# Side-chain swaps in a nanobody against a Bacillota mRNA interferase

The starting design is a 125-residue nanobody that sits across several strands and adjoining loops of an mRNA interferase from Bacillota. All structures and binding effects here are computed, not measured, and may be mistaken.

Target: MTLTIKRGDIYYADLSPVVGSEQGGMRPVLVIQNNIGNKYSPTTIIAAITGRIEKPKMPTHVGITVEDGVSKNSVILTEQIRTIDKQRLKEKVTTLSASKMHAVDKALKISIHL

Starting nanobody: EVQLVESGGGVVQPGGSLRLSCAASGFTFSSYFMSWVRQAPGKGPEWVSSIDPEEIAALYADSVKGRFTISRDNSKNTLYLQMNSLRPEDTALYYCARDEHPPLRRKNLDELLHSSQGTLVTVSS

Backbone model:
Amino acid sequence: MTLTIKRGDIYYADLSPVVGSEQGGMRPVLVIQNNIGNKYSPTTIIAAITGRIEKPKMPTHVGITVEDGVSKNSVILTEQIRTIDKQRLKEKVTTLSASKMHAVDKALKISIHL
Amino acid sequence: EVQLVESGGGVVQPGGSLRLSCAASGFTFSSYFMSWVRQAPGKGPEWVSSIDPEEIAALYADSVKGRFTISRDNSKNTLYLQMNSLRPEDTALYYCARDEHPPLRRKNLDELLHSSQGTLVTVSS
């Protein structure tokens, strides 16, 4: 079975094993890789999502809410990106709107100084 | 000494609503994926919904999407299932489960069903 993933999808991903202080386990992530890469590469690029919204706001953080298809207000962390094998993606949660992905694009540019 | 106690079941007419609760004890509730599983009379178990430890997102079986909402209150060690627009095919014994290897819907469900009594939901005219 071929997994079809798209930029803007939120998946539960298995991020274990980890080293040292890294966070592992099954966690929601946002797919940010372009769709040519998502179609043809064994890997994709993701950004972490956290439910801990009480942290100080940063320009690299993008808020998401129940209107975006998550269960509780959460934050996409565009400074926490990782390349992973597509096999780590387990279950699709939702897909973000184009409007929300534009906010993610702006935050990513800040995160990597483009 | 993991204990999961379901409640909130009952008899309702089609189109009605029920809210199930699951009280958890004997483990660190806030660290685990939690799931609802149901078993209709004469049928095998069916995964219904799962929710991650931080309540960021949830997964639903296609048969219940848009009608059921899973939630949790980690401060009360309680899992919930809000069931709206109930149909006769939702009639089942509902169990909550601690998911050791999420997501549960990809696992053998038979091993989970006999660890608790569940709560019975009957939807009939």
């Amino acid at each position: 079975m071929t997994l079809t993933i798209k930029r803007g999808d939120i998946y539960y991903a298995d991020l274990s094993p980890v080293v040292g202080s890294e966070q592992g386990g099954m966690r929601p992530v946002l797919v940010i890789q372009n769709n040519i890469g998502n179609k043809y590469s064994p890997t994709t690029i993701i950004a972490a999502i956290t439910g801990r919204i009480e942290k100080p706001k940063m320009p690299t953080h993008v808020g998401i809410t129940v209107e975006d298809g998550v269960s509780k207000n959460s934050v996409i962390l565009t400074e926490q990106i990782r390349t992973i094998d597509k096999q780590r993606l387990k279950e699709k949660v939702t897909t973000l709107s184009a409007s929300k992905m534009h906010a993610v694009d702006k935050a990513l540019k800040i995160s990597i100084h483009l | 000494e993991v204990q999961l106690v379901e409640s909130g079941g009952g008899v309702v007419q089609p189109g009605g609503s029920l809210r199930l609760s699951c009280a958890a004890s004997g483990f660190t509730f806030s660290s685990y994926f939690m799931s609802w599983v149901r078993q209709a009379p004469g049928k095998g178990p069916e995964w219904v919904s799962s929710i991650d430890p931080e309540e960021i997102a949830a997964l639903y079986a296609d048969s219940v999407k848009g009608r059921f909402t899973i939630s949790r209150d980690n401060s009360k060690n309680t899992l919930y299932l809000q069931m709206n627009s109930l149909r006769p095919e939702d009639t089942a014994l509902y169990y909550c489960a601690r998911d050791e290897h999420p997501p549960l819907r990809r696992k053998n469900l038979d091993e989970l069903l006999h660890s608790s009594q569940g709560t019975l939901v009957t939807v009939s005219s």

Numbering runs sequentially along each chain rather than by an antibody scheme, and residues belong to the nanobody unless assigned to the target. Phe33, Asp52, Ala57 and Leu59 surround target Tyr12. Ile56 lies against target Pro28 and a neighbouring loop, while Pro103, Arg105 and Arg106 meet target Glu91. This design is the current lead until a variant improves on it.

## F33Y

The first swap adds a hydroxyl to Phe33, which rests on target Tyr12 and Met26. The variant is predicted to bind far worse. No reliable pose emerges, perhaps because the site cannot accommodate the polar tip.

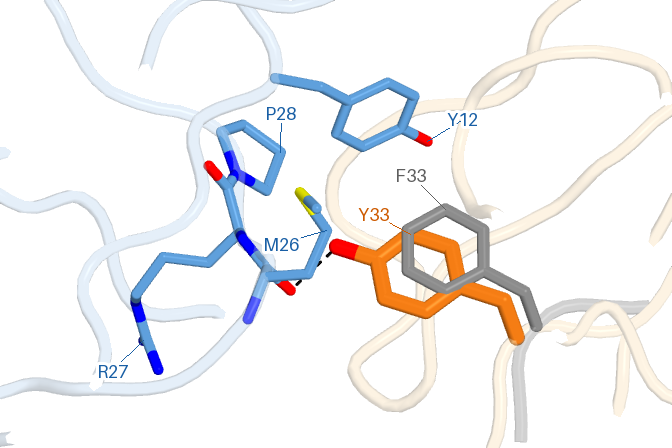
F33Y, with the old side chain gray, the new one orange, and target Tyr12, Met26, Arg27 and Pro28 blue. Dashes in these pictures mark polar contacts in a single prediction; the text counts only contacts that most of the models share.

## F33M and E55Y

Methionine replaces the same ring, and tyrosine replaces Glu55, which forms a salt bridge with target Lys72. Predicted affinity is much lower. The nanobody cannot be placed with confidence, and either swap could be responsible.

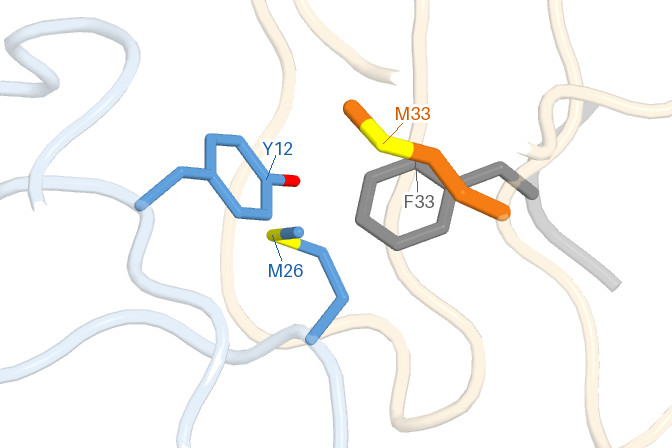
F33M beside target Tyr12 and Met26.

## I56T

Ile56, which contacts target Pro28, Ile49, Thr50 and Gly51, becomes threonine. This is predicted to be very damaging. The pose is uncertain, but a smaller, polar residue probably fills this patch poorly.

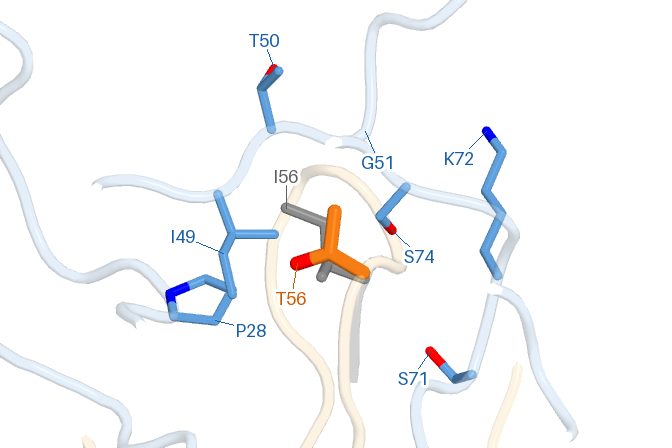
I56T near target Pro28, Ile49, Thr50 and Gly51.

## R105S

Serine replaces Arg105, which lies against target Glu91 and pairs with its charge. The result is a poorer predicted binder. Ser105 makes no lasting contact, so the variant seems to give up an interaction for nothing in return.

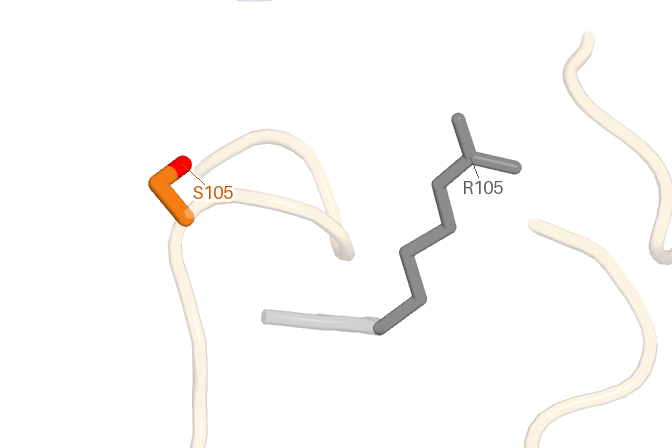
R105S, with the old binder overlaid on the new pose and no target residue near enough to draw.

## P103R

Pro103, also against target Glu91, becomes arginine. The swap is predicted to strengthen binding and enters the current lead. Arg103 keeps that contact, Pro102 gains contacts with target Tyr12 and Glu91, and Arg105 loses its salt bridge. Removing one of two consecutive prolines may let the loop settle more closely.

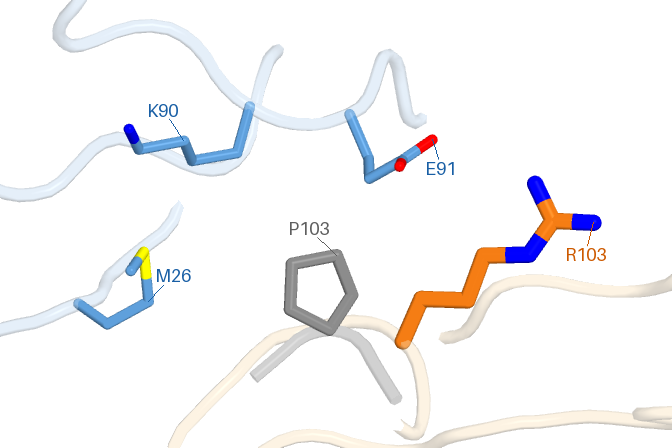
P103R with target Met26, Lys90 and Glu91.

## F33Y alongside Arg103

Phe33, still on target Tyr12 and Met26, again becomes tyrosine. Predicted affinity is again far lower. No dependable pose is found, suggesting that the altered loop does nothing to accommodate the hydroxyl.

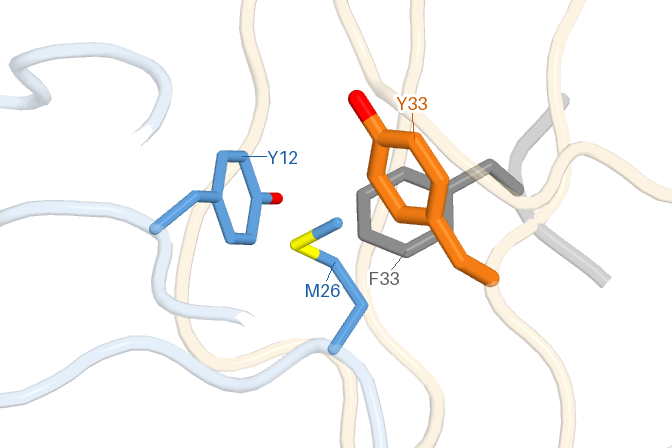
F33Y beside target Tyr12 and Met26.

## E100D and R103L

Glu100, which grazes target Met26, shortens to aspartate, while Arg103, against target Glu91, becomes leucine. The pair is predicted to weaken binding greatly. Asp100 has no stable contact, and Leu103 moves to target Lys90. Pro102 leaves target Tyr12 and Glu91, which may outweigh the return of the Arg105 salt bridge.

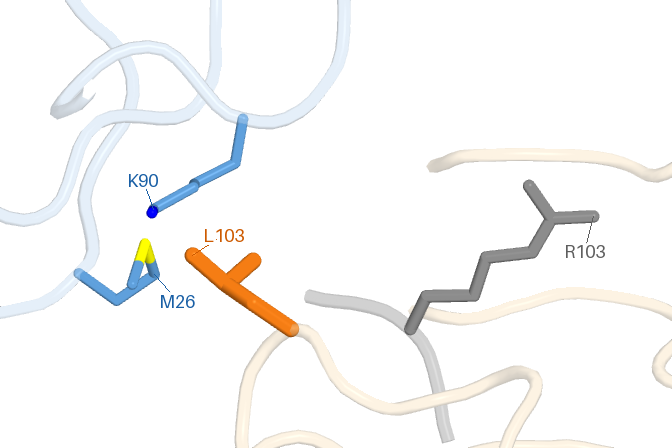
R103L near target Met26 and Lys90, with the old binder overlaid on the new pose.

## E55G

This swap removes the side chain of Glu55, which leans on target Lys72. The variant is a better predicted binder and becomes the current lead. Gly55 only brushes target Ser71 and Lys72, but target Tyr12 gains a backbone hydrogen bond from Asp52 and packing from Ala57. Glycine's backbone freedom plausibly helps the loop fit around that tyrosine.

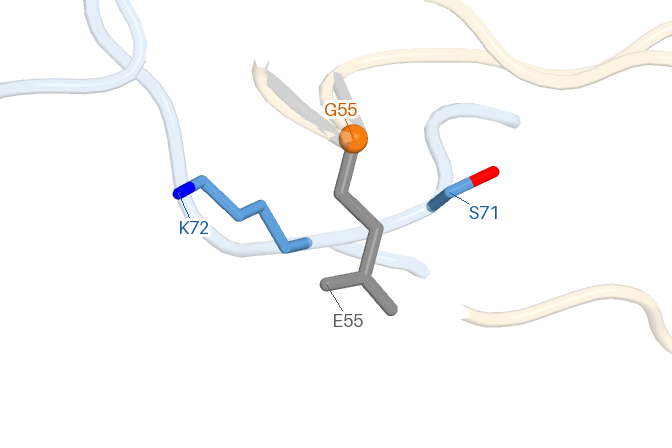
E55G beside target Ser71 and Lys72.

## I56L

Ile56, now touching target Pro28, Thr50 and Gly51, becomes its isomer leucine. The swap is predicted to be tolerated, with no clear gain, and is not kept. Leu56 contacts target Pro28 and Lys72 and retains the backbone hydrogen bond to target Ser71. Similar nonpolar bulk apparently suffices.

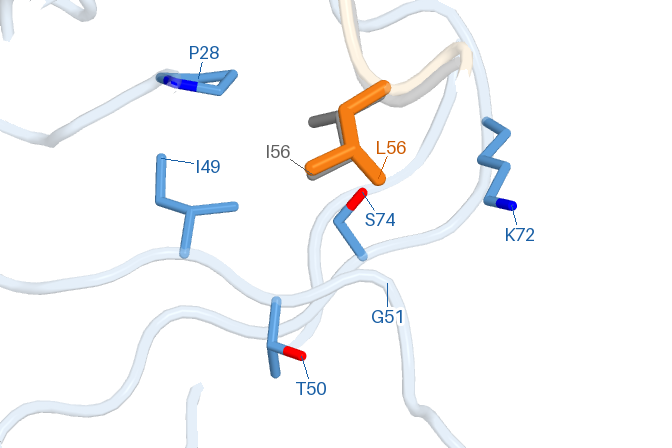
I56L among target Pro28, Thr50, Gly51 and Lys72.

## L59H

Histidine replaces Leu59, which covers target Tyr12, Glu91 and Val93. The variant is a much poorer predicted binder. It has no trustworthy pose; a flat, polar ring may be ill suited to leucine's packing role.

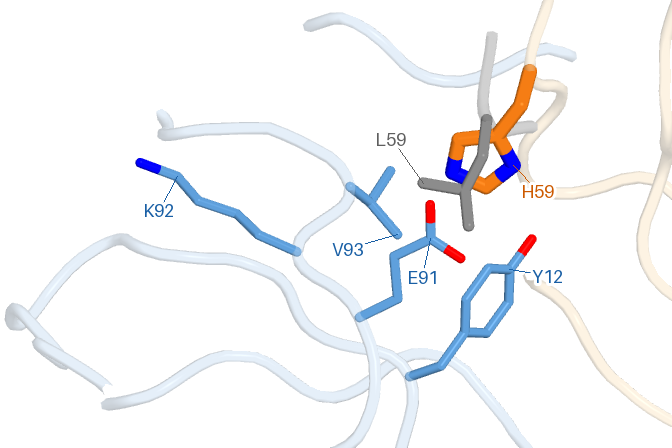
L59H with target Tyr12, Glu91, Lys92 and Val93.

## F33L and E54D

Leucine replaces Phe33 on target Tyr12 and Met26, and aspartate replaces Glu54, which hydrogen-bonds to the backbone of target Gly51. Predicted affinity is lower. Leu33 keeps both partners, while Asp54 exchanges that bond for a salt bridge with target Arg27. Asp52 also loses its hydrogen bond to target Tyr12. The lost bonds may explain the decline, though neither swap is isolated.

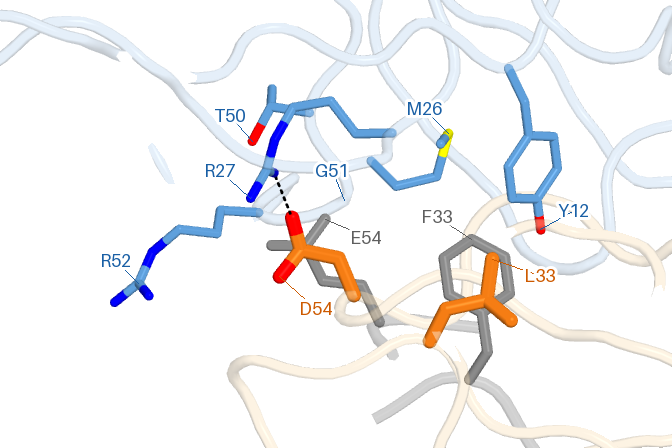
E54D and F33L with target Tyr12, Met26, Arg27 and Gly51.

## A58L

Ala58, whose backbone hydrogen-bonds to target Ser71, grows to leucine. This is predicted to weaken binding sharply. The complex has no well-defined arrangement, so crowding by the larger side chain is only a possible cause.

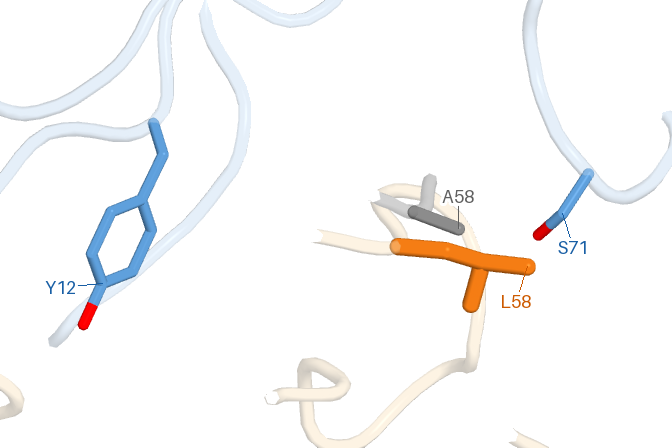
A58L near target Tyr12 and Ser71.

## A57G and L112A

Ala57, which touches target Tyr12 and Val93, becomes glycine, and Leu112, with no persistent target contact, becomes alanine. The variant is predicted to bind better, and both swaps join the current lead. Gly57 keeps its backbone hydrogen bond to target Tyr12, and Ala112 stays off the target. Some packing is lost, as are the backbone bonds from Asp52 and Ala58, so the contacts do not explain the gain. Neither swap can be credited alone.

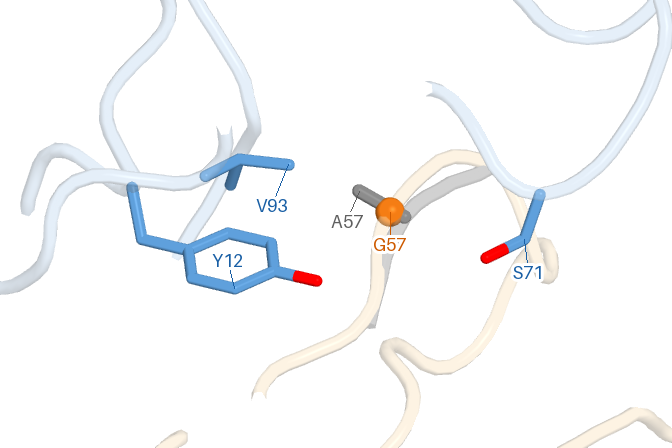
A57G with target Tyr12, Ser71 and Val93.

## I56Q

Glutamine replaces Ile56 against target Pro28, Ile49, Thr50 and Gly51. Predicted affinity is far lower. Gln56 preserves the backbone bond to target Ser71 but loses target Ile49 and Thr50. Together with the threonine and leucine variants, this suggests a need for nonpolar bulk.

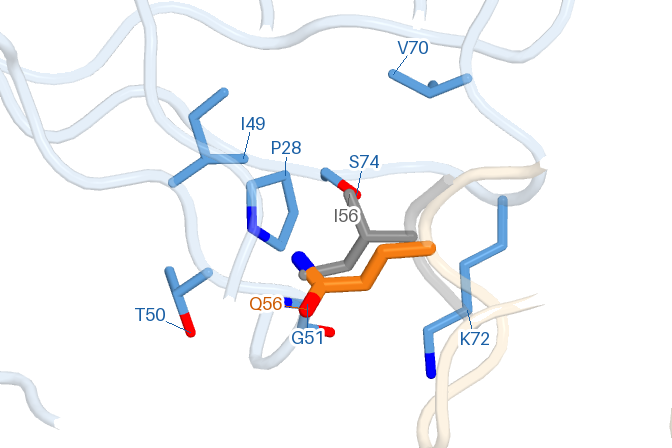
I56Q among target Pro28, Ile49, Thr50 and Gly51.

## G55I and R103Y

Gly55, skimming target Ser71 and Lys72, becomes isoleucine, and Arg103, now only grazing target Glu91, becomes tyrosine. The combination is predicted to be severely damaging. No convincing pose results. A branched residue may restrict the loop at 55, but the tyrosine could also be at fault.

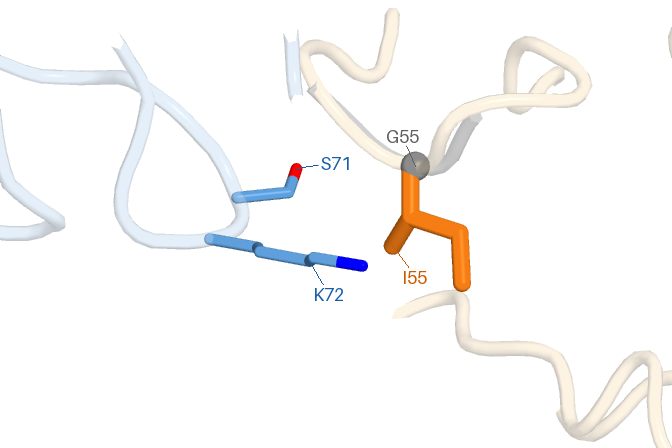
G55I beside target Ser71 and Lys72.

## F33G and G57V

Phe33, on target Tyr12 and Met26, becomes glycine, while Gly57, hydrogen-bonded to the same tyrosine, becomes valine. The variant is predicted to bind much worse. Val57 reaches target Tyr12, Pro28 and Val93, but Gly33 holds no contact, and positions 52 and 57 lose their hydrogen bonds to the tyrosine. The new packing apparently cannot replace the ring and these bonds.

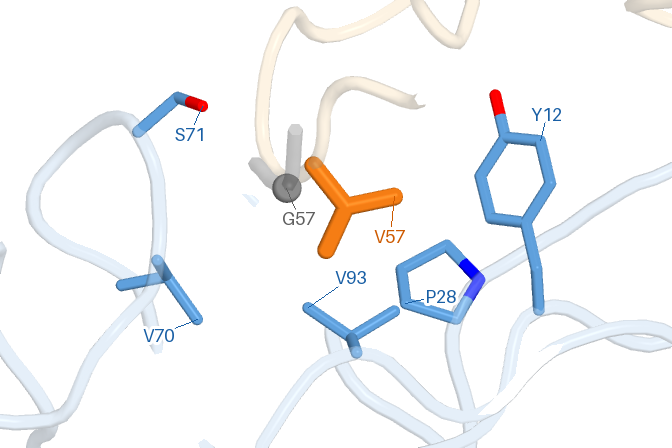
G57V near target Tyr12, Pro28 and Val93.

## P102A and R103Q

Alanine replaces Pro102, which spans target Tyr12, Met26 and Glu91, and glutamine replaces Arg103 at the edge of that glutamate. The result is a far poorer predicted binder. Ala102 scarcely reaches target Met26, and Gln103 has no regular partner. Lost proline packing is a likely contributor, although the swaps are not separated.

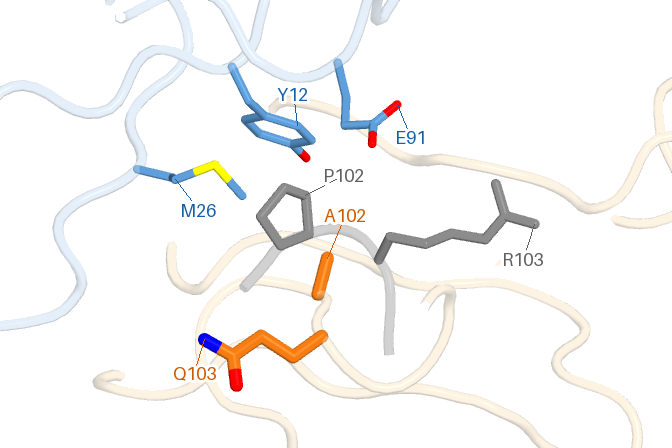
P102A and R103Q with target Tyr12, Met26 and Glu91.

## L59M

Leu59, resting on target Tyr12 and Glu91, becomes methionine. This is predicted to weaken binding greatly. Met59 touches the same residues, so the contacts offer no explanation; leucine's branched shape may matter.

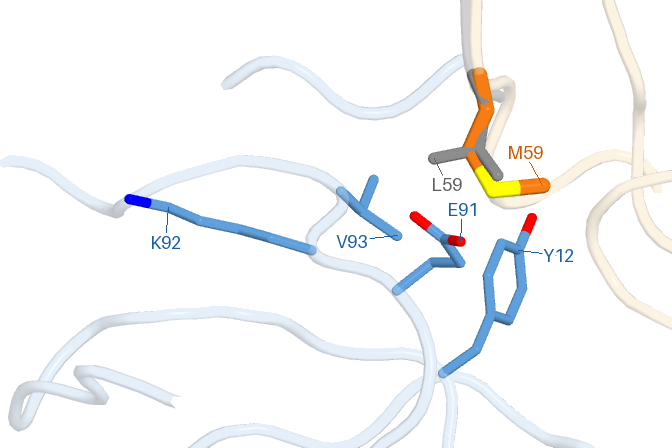
L59M with target Tyr12, Glu91, Lys92 and Val93.

## R103P

Arg103, in faint contact with target Glu91, reverts to proline. The variant is predicted to bind worse. Pro103 sits against that glutamate and Arg105 regains its salt bridge, but Pro102 loses target Tyr12, Met26 and Glu91. This supports the inference that position 103 acts mainly by positioning its neighbour.

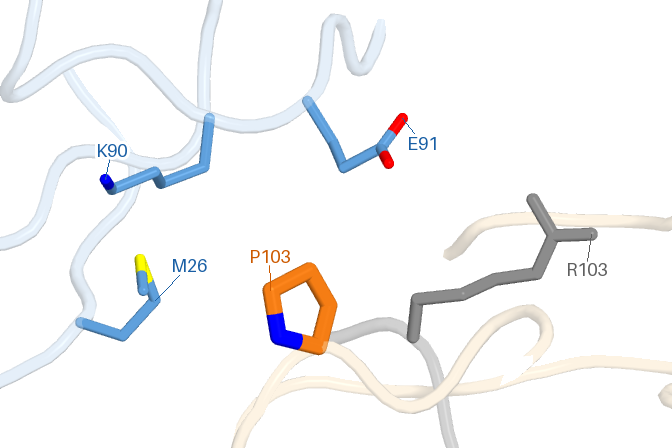
R103P with target Met26, Lys90 and Glu91.

## The design with E55G, A57G, P103R and L112A

The best design overall carries these four swaps. It is predicted to bind far better than the start, with a confidently modelled interface.

Final nanobody: EVQLVESGGGVVQPGGSLRLSCAASGFTFSSYFMSWVRQAPGKGPEWVSSIDPEGIGALYADSVKGRFTISRDNSKNTLYLQMNSLRPEDTALYYCARDEHPRLRRKNLDEALHSSQGTLVTVSS

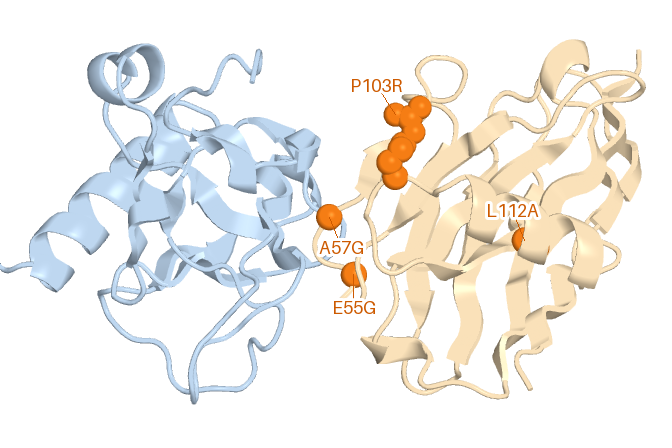
The final complex, with the target pale blue, the binder pale orange and side chains that differ from the start as orange spheres.

The predictions favor a binder that encloses target Tyr12, with phenylalanine at 33, leucine at 59 and proline at 102 supplying packing, and Asp52 and the backbone of Gly57 supplying hydrogen bonds. Position 56 is best filled by isoleucine or leucine against target Pro28, while Glu54 reaches both target Arg27 and the backbone of target Gly51.

Around these anchors, the favored residues appear to help the loops settle: glycine at 55, arginine at 103 and, tested only together with Ala112, glycine at 57. The predictions argue against tyrosine at 33, polar residues at 56, leucine at 58, and histidine or methionine at 59. They also discourage trading Pro102 packing for the salt bridge between Arg105 and target Glu91.